# Design review: a nanobody against a DUF488 domain-containing protein

The starting design was a nanobody (VHH) that set all three of its CDR loops against a DUF488 domain-containing protein, covering a target loop and the helices beside it. All structures and binding outcomes described here were computed predictions, not measurements. Residues are numbered sequentially along each chain shown, not by an antibody scheme.

Target sequence, possibly one domain of the protein: MFKIKRVYDTPSKDDGFRVLVDRIWPRGLSKETARIDLWLREIAPSAGLRKWFGHDPAKWPTFKTRYEKELDSKSALIEELLTLEKNYGIVTLVYGARDTEHNNAVVLKEYLETRKKGRSLNNCSSH

Starting nanobody: QVQLVESGGGLVQAGGSLTLSCVASGRTSSIDAMGWFRQAPGKEREFVAAILLNNGYTNYADSVKGRFTISRDDAKNTVYLQMNSLKPEETAVYYCAAMREPSYTLLPEYYDYWGQGTQVTVSS

Folding the sequences together gives this model.
Amino acid sequence: MFKIKRVYDTPSKDDGFRVLVDRIWPRGLSKETARIDLWLREIAPSAGLRKWFGHDPAKWPTFKTRYEKELDSKSALIEELLTLEKNYGIVTLVYGARDTEHNNAVVLKEYLETRKKGRSLNNCSSH
Amino acid sequence: QVQLVESGGGLVQAGGSLTLSCVASGRTSSIDAMGWFRQAPGKEREFVAAILLNNGYTNYADSVKGRFTISRDDAKNTVYLQMNSLKPEETAVYYCAAMREPSYTLLPEYYDYWGQGTQVTVSS
């Protein structure tokens, strides 16, 4: 199961394996407070894409498409996250953005879930 | 303020095995990841394996998966690289590296501390 959670929200045992998916460490948090199990900075949007997006909701559809395109070239990291989810049961993608609906973790979670469904041999709803 | 010292390098026949050790000293509580890179003559330094010290999570370069194993002792100041089924192209200087974050990356510039390296020579 993949979940998303803002890094500034209190960590919980229900978060499972916590993966930071931002390129930059969260401002104002120590590693002890953030409780990050793995910082996977290379899965994050490119610096250019993040700067261009600037958390502007008007740019969201384009940001989503461009980030998905970047993820298409990162299959090894996607497979790593799918393997973590298989092994740990719960993987929480942790992010710093204030906008809980328009951020990189939302896109990444949807991307991972699409790839997970595509791997199922017994997906009866795929018709 | 962290010092890394590698040992265990040497000459081995192709198909053979070696174990490398890396001992960390100094402010070792400040590091959350350790790993190995290697550099063959005329090539760039390349990622081999890493282990996160907070939870034991490991990652390997594709070229060594199934043959190399990274591990640590419970004291968290020594990391081992078990290298099995060694190939001549794996002749290189092997470097221990450490990072202050619970992360790994193929990019050497993100690692905060480096050892001086240990030579591994695999003869055909």

In CDR1, Ser30 and Asp32 engaged target Lys31. In CDR2, Leu52 lay against target Leu38, Asn55 met the backbone of target Asp37, and Tyr57 and Asn59 reached target Glu80. CDR3 ran along target Leu38 to Glu42, with Pro102 and Ser103 hydrogen-bonded to the backbone of target Trp39. Each variant was made from, and compared with, the best design so far, called the baseline.

## CDR2 beside target Asp37

The first variant combined I31D and N55K. Binder Ile31 had no consistent target partner, while Asn55 hydrogen-bonded to the backbone of target Asp37. The variant scored far below the baseline and could not be placed reliably on the target. A long, charged lysine may be unable to reproduce the short amide's bond, although either replacement could have been responsible.

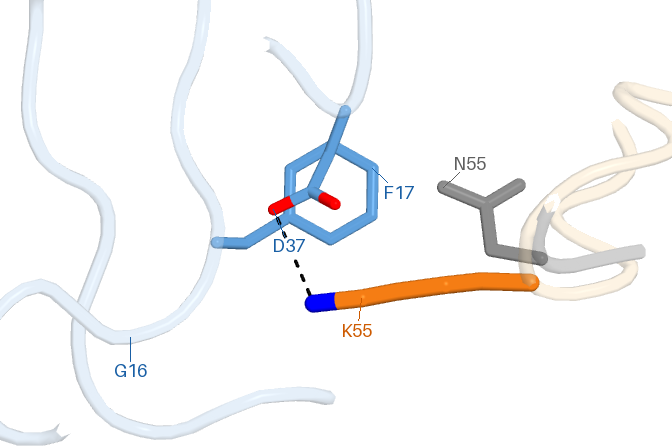
N55K is shown with the old side chain in gray, the new one in orange, and target Gly16, Phe17 and Asp37 in blue. Here and below, any dashes link polar atoms that lie close in one sampled model; some don't hold up in repeat predictions, and the text doesn't count them.

N55D alone changed the amide facing the target Asp37 backbone into a carboxylate. The result was a large predicted loss, with no dependable binding orientation. Aspartate has nearly the shape of asparagine, so the likely causes were the missing hydrogen-bond donor and a negative charge beside an acidic target residue.

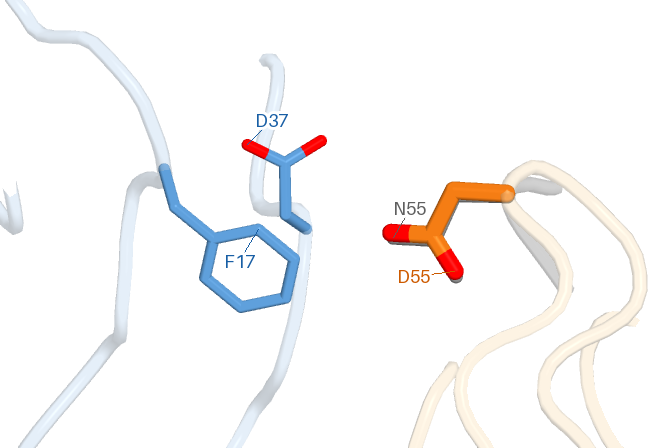
N55D is overlaid on the baseline's pose, beside target Phe17 and Asp37.

N54V and N55G replaced binder Asn54, which only grazed target Ile36 and Asp37, together with the hydrogen-bonding Asn55. The pair was predicted to be severely damaging, and the binding mode became uncertain. Glycine has no side chain to make the bond and may have loosened the loop, but the valine's effect was not separated.

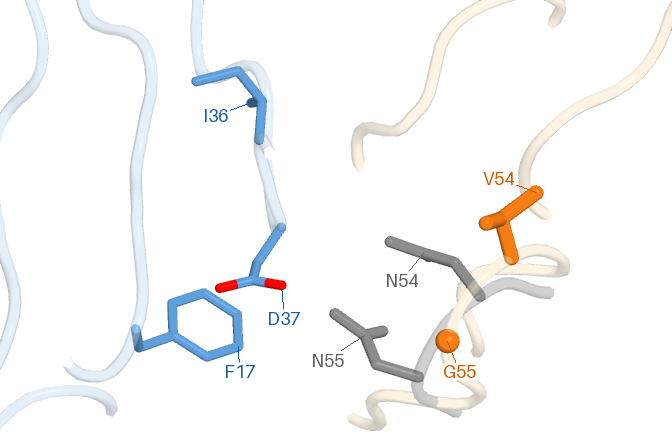
N54V and N55G appear with target Phe17, Ile36 and Asp37.

## CDR3 and CDR1 around target Lys31 and Trp39

R100K and E101F changed adjacent CDR3 residues of the starting design. Arg100 had bonded through its backbone to target Lys31, and Glu101 had rested against target Trp39. The modelled interface improved, and this variant became the baseline. Lys100 kept the backbone bond, while Phe101 contacted target Trp25 and Lys31 as well as Trp39. An aromatic ring plausibly suits two tryptophans and a lysine's hydrocarbon stem better than a carboxylate does, though this variant alone could not assign the credit.

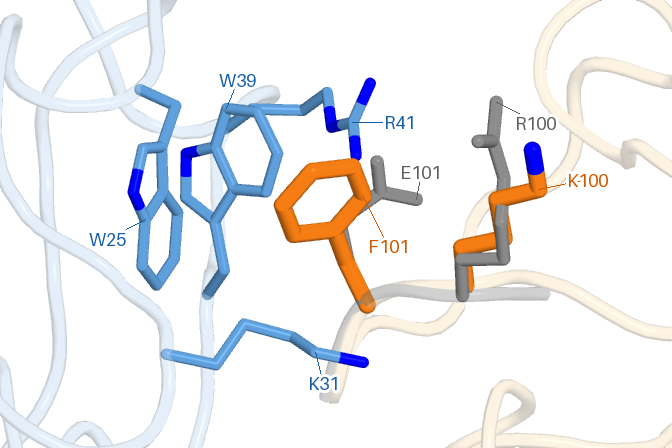
E101F and R100K are shown among target Trp25, Lys31, Trp39 and Arg41.

K100I was paired with Y104G. Binder Lys100 had supplied its backbone bond to target Lys31, while Tyr104 lay against target Leu38, Leu40 and Glu80 and hydrogen-bonded to that glutamate. These replacements were predicted to destabilize the complex greatly, leaving no trustworthy placement. Removing the tyrosine probably sacrificed both hydrophobic packing and a polar anchor, and the branched isoleucine may also have disturbed the loop.

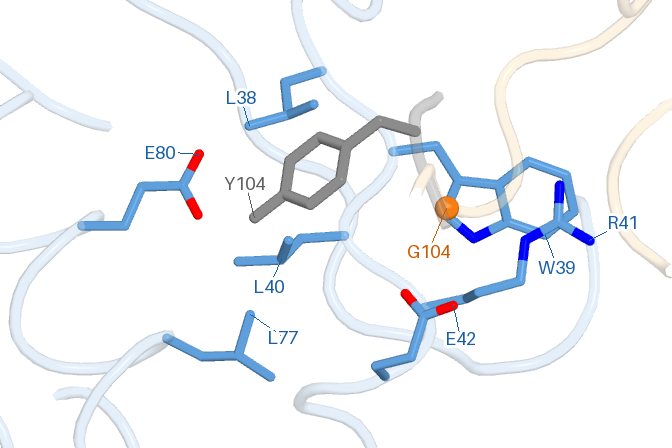
Y104G is overlaid on the baseline's pose, among target residues including Leu38, Leu40, Leu77 and Glu80.

In CDR1, S30E replaced a serine whose backbone bonded to target Lys31. It was predicted to be tolerated without benefit, so the baseline kept serine. Glu30 made the same bond, as might be expected of a contact that does not use the side chain.

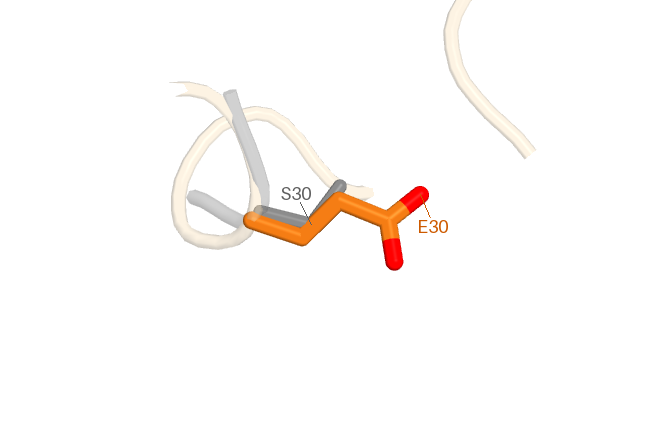
S30E is shown with no target residue near enough to be drawn.

## CDR2 and CDR3 along target Asp37 to Glu42

N55M put a hydrophobic side chain in place of the amide bonded to the target Asp37 backbone. It scored below the baseline. Met55 touched target Phe17, Asp37 and Tyr88 and made a backbone hydrogen bond to Tyr88. Elsewhere, binder Pro102 gained contact with target Asp37, but binder Asp32 lost its packing against target Lys31. The new contacts apparently did not make up for the original bond and fit.

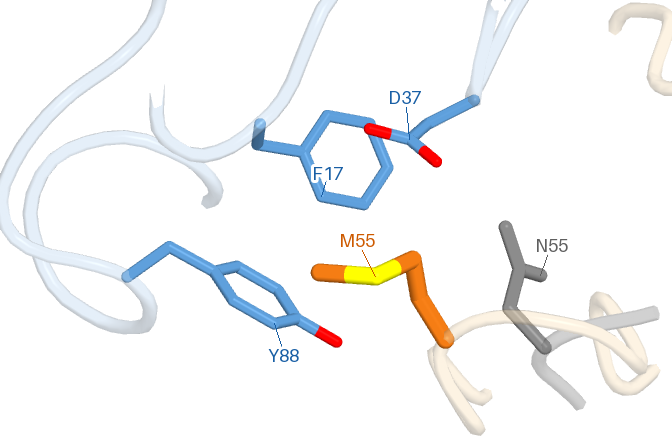
N55M appears beside target Phe17, Asp37 and Tyr88.

F101E and Y110D exchanged two binder rings for acids. Phe101 had contacted target Trp25, Lys31 and Trp39, and Tyr110 had leaned on target Arg41. A predicted loss followed. Glu101 reached only Trp39, while Asp110 stayed against Arg41 and added a salt bridge. Binder Thr105 traded its hydrogen bond to target Glu42 for packing against Arg41 and Glu42, and the backbone of binder Leu106 bonded to Glu42. Reduced packing at position 101 may have outweighed the salt bridge, but Y110D was never tested alone.

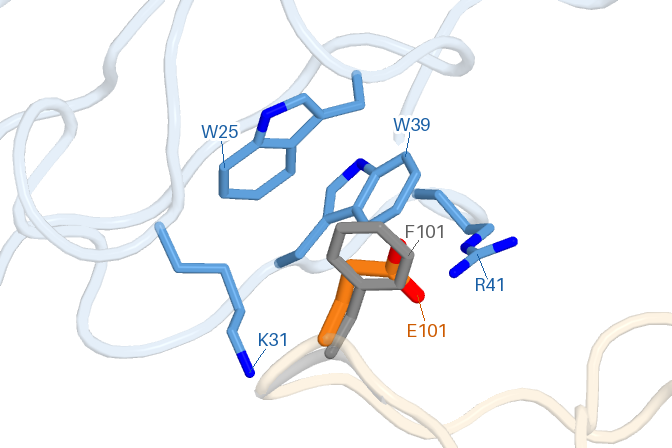
F101E is shown with target Trp25, Lys31, Trp39 and Arg41.

F101L placed an aliphatic side chain where the ring met target Trp25, Lys31 and Trp39. The modelled interface deteriorated sharply. Leu101 still touched the same residues, so the contacts alone did not explain the drop. A broad, flat ring may fit the tryptophans in a way that a smaller, branched group cannot.

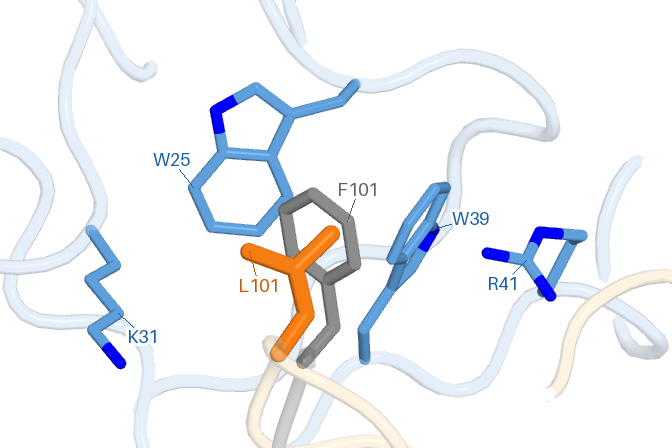
F101L is drawn among target Trp25, Lys31, Trp39 and Arg41.

N59D and T105D altered binder Asn59, which in this baseline only brushed target Glu80, and Thr105, which hydrogen-bonded to target Glu42. This variant scored far below the baseline and yielded no reliable arrangement of the chains. Each new carboxylate would have faced a target glutamate, making repulsion at either or both sites a likely cause.

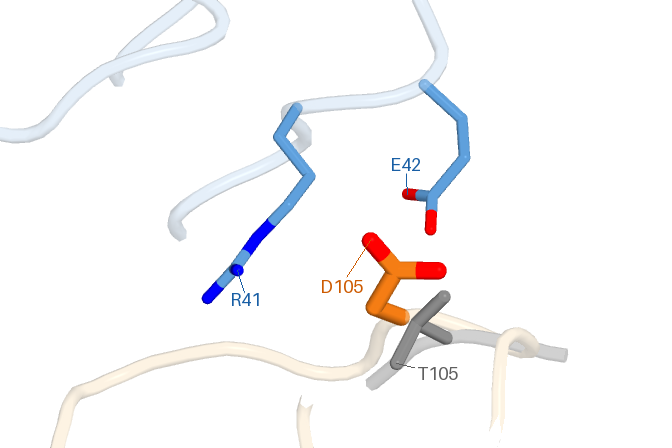
T105D is overlaid on the baseline's pose, next to target Arg41 and Glu42.

T105S removed a methyl group but kept the hydroxyl of the residue bonded to target Glu42. The replacement was predicted to be advantageous and was carried into the baseline. Ser105 preserved the bond, and binder Pro102 gained contact with target Ile36. The smaller side chain may have let CDR3 settle more closely against the target.

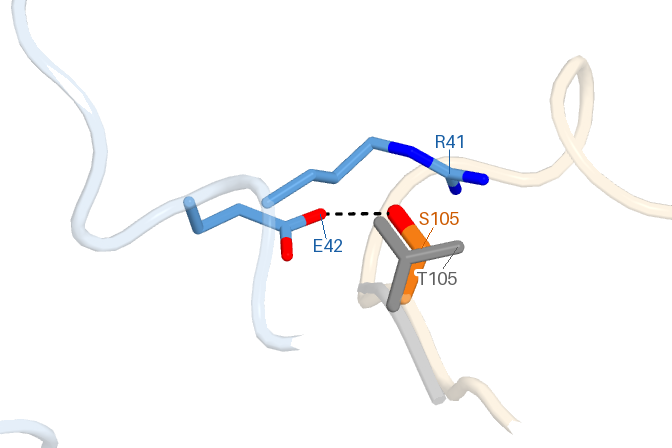
T105S appears with target Arg41 and Glu42.

K100R restored arginine at the position whose backbone bonded to target Lys31. It scored about level with the baseline, which retained lysine. The bond persisted, and the similar behavior of the two basic residues suggested that E101F had supplied the earlier predicted gain.

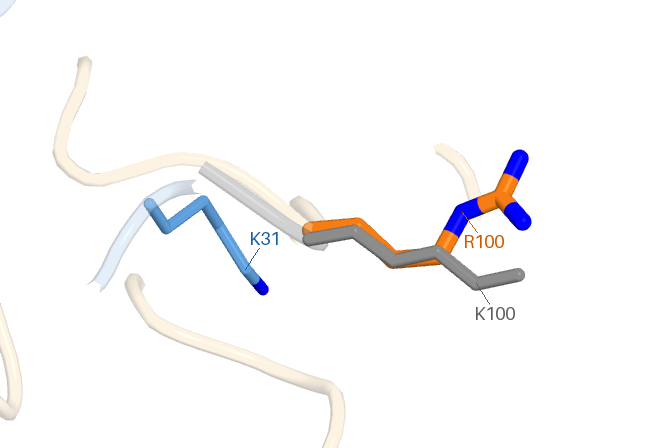
K100R is shown beside target Lys31.

S105N and L106R changed binder Ser105, hydrogen-bonded to target Glu42, and Leu106, which scarcely reached that residue. The pair was predicted to be tolerated, with no clear gain, and was not adopted. Asn105 both bonded to and lay against Glu42, Arg106 found no lasting partner, and binder Pro102 lost its contact with target Ile36. Another neutral donor seemed able to serve at position 105, although the two replacements may have offset each other.

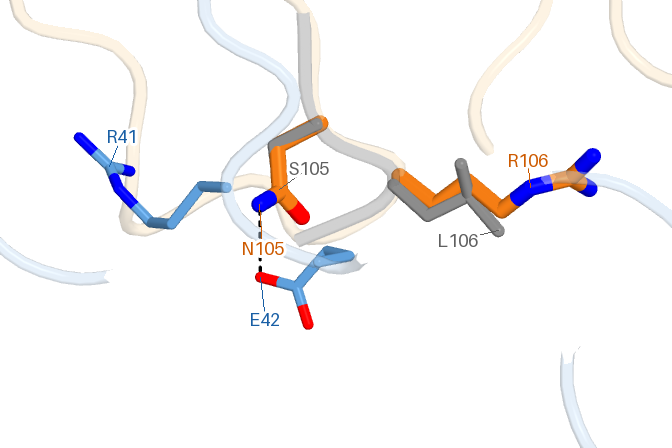
S105N and L106R are drawn with target Arg41 and Glu42.

## The contacts with target Glu80 and Lys31

Y57R replaced a CDR2 tyrosine that nestled against target Phe17, Leu38, Glu80 and Leu84 and hydrogen-bonded to Glu80. The predicted loss was large. Arg57 contacted target Phe17, Leu84 and Tyr88 and, despite its charge, formed no salt bridge with Glu80. Binder Asn54 gained a bond to the target Asp37 backbone, but binder Asn59 lost its bond to Glu80, and binder Phe101 and Tyr104 lost contact with target Lys31 and Leu40, respectively. These scattered changes suggested that the tyrosine helped seat the whole nanobody.

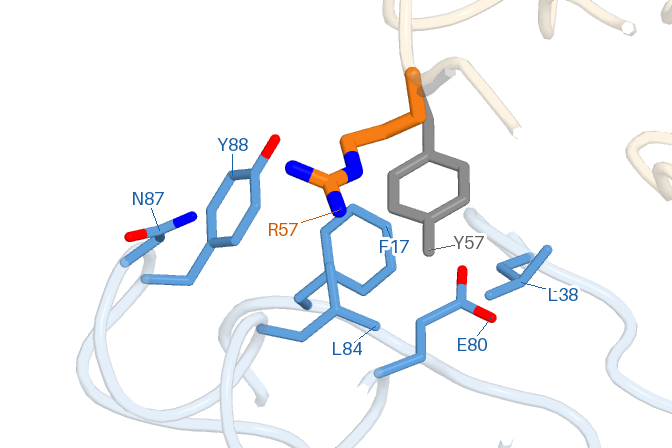
Y57R is shown among target Phe17, Leu38, Glu80, Leu84, Asn87 and Tyr88.

D32Y and N59Y introduced tyrosines at binder Asp32, which lay against target Lys31 and formed a salt bridge with it, and at Asn59, which hydrogen-bonded to target Glu80. Together they were predicted to be highly damaging, and no convincing complex emerged. The lost charge pair or crowding by either ring could have been the cause.

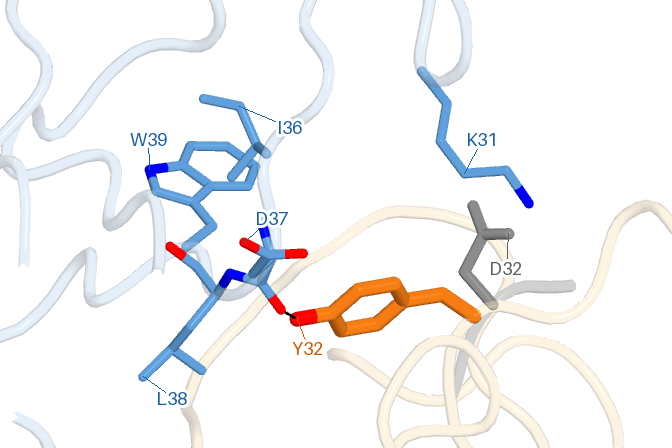
D32Y appears with target Lys31, Ile36, Asp37, Leu38 and Trp39.

## The interface as a whole

The best design carried R100K, E101F and T105S. It scored far above the starting nanobody, and its interface was predicted with confidence.

Final nanobody: QVQLVESGGGLVQAGGSLTLSCVASGRTSSIDAMGWFRQAPGKEREFVAAILLNNGYTNYADSVKGRFTISRDDAKNTVYLQMNSLKPEETAVYYCAAMKFPSYSLLPEYYDYWGQGTQVTVSS

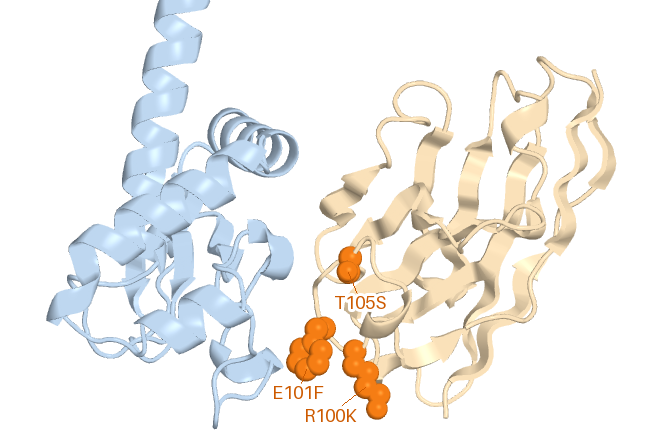
The final complex is shown with the target in pale blue, the binder in pale orange, and the side chains that differ from the start as orange spheres.

The predictions favored aromatic binder residues on the target's hydrophobic patches: Phe101 against target Trp25 and Trp39, and Tyr57 and Tyr104 around target Leu38, where both also bonded to Glu80. Single replacements supported positions 57 and 101, whereas the evidence for 104 came from a pair.

Near the target's acidic residues, they favored compact, neutral hydrogen-bond donors: Asn55 at the target Asp37 backbone, Ser105 at target Glu42 and, less certainly, Asn59 at target Glu80. The salt bridge from binder Asp32 to target Lys31 appeared worth keeping, though it was not tested separately. Binder Leu52, Pro102 and Ser103 held the target's central loop but were never varied. Positions 30 and 100, which bonded through their backbones, tolerated glutamate and either lysine or arginine, respectively.

The predictions argued against placing acids opposite target Asp37, Glu42 or Glu80, removing the central aromatic rings, or trading the Asn55 amide for additional hydrophobic contact.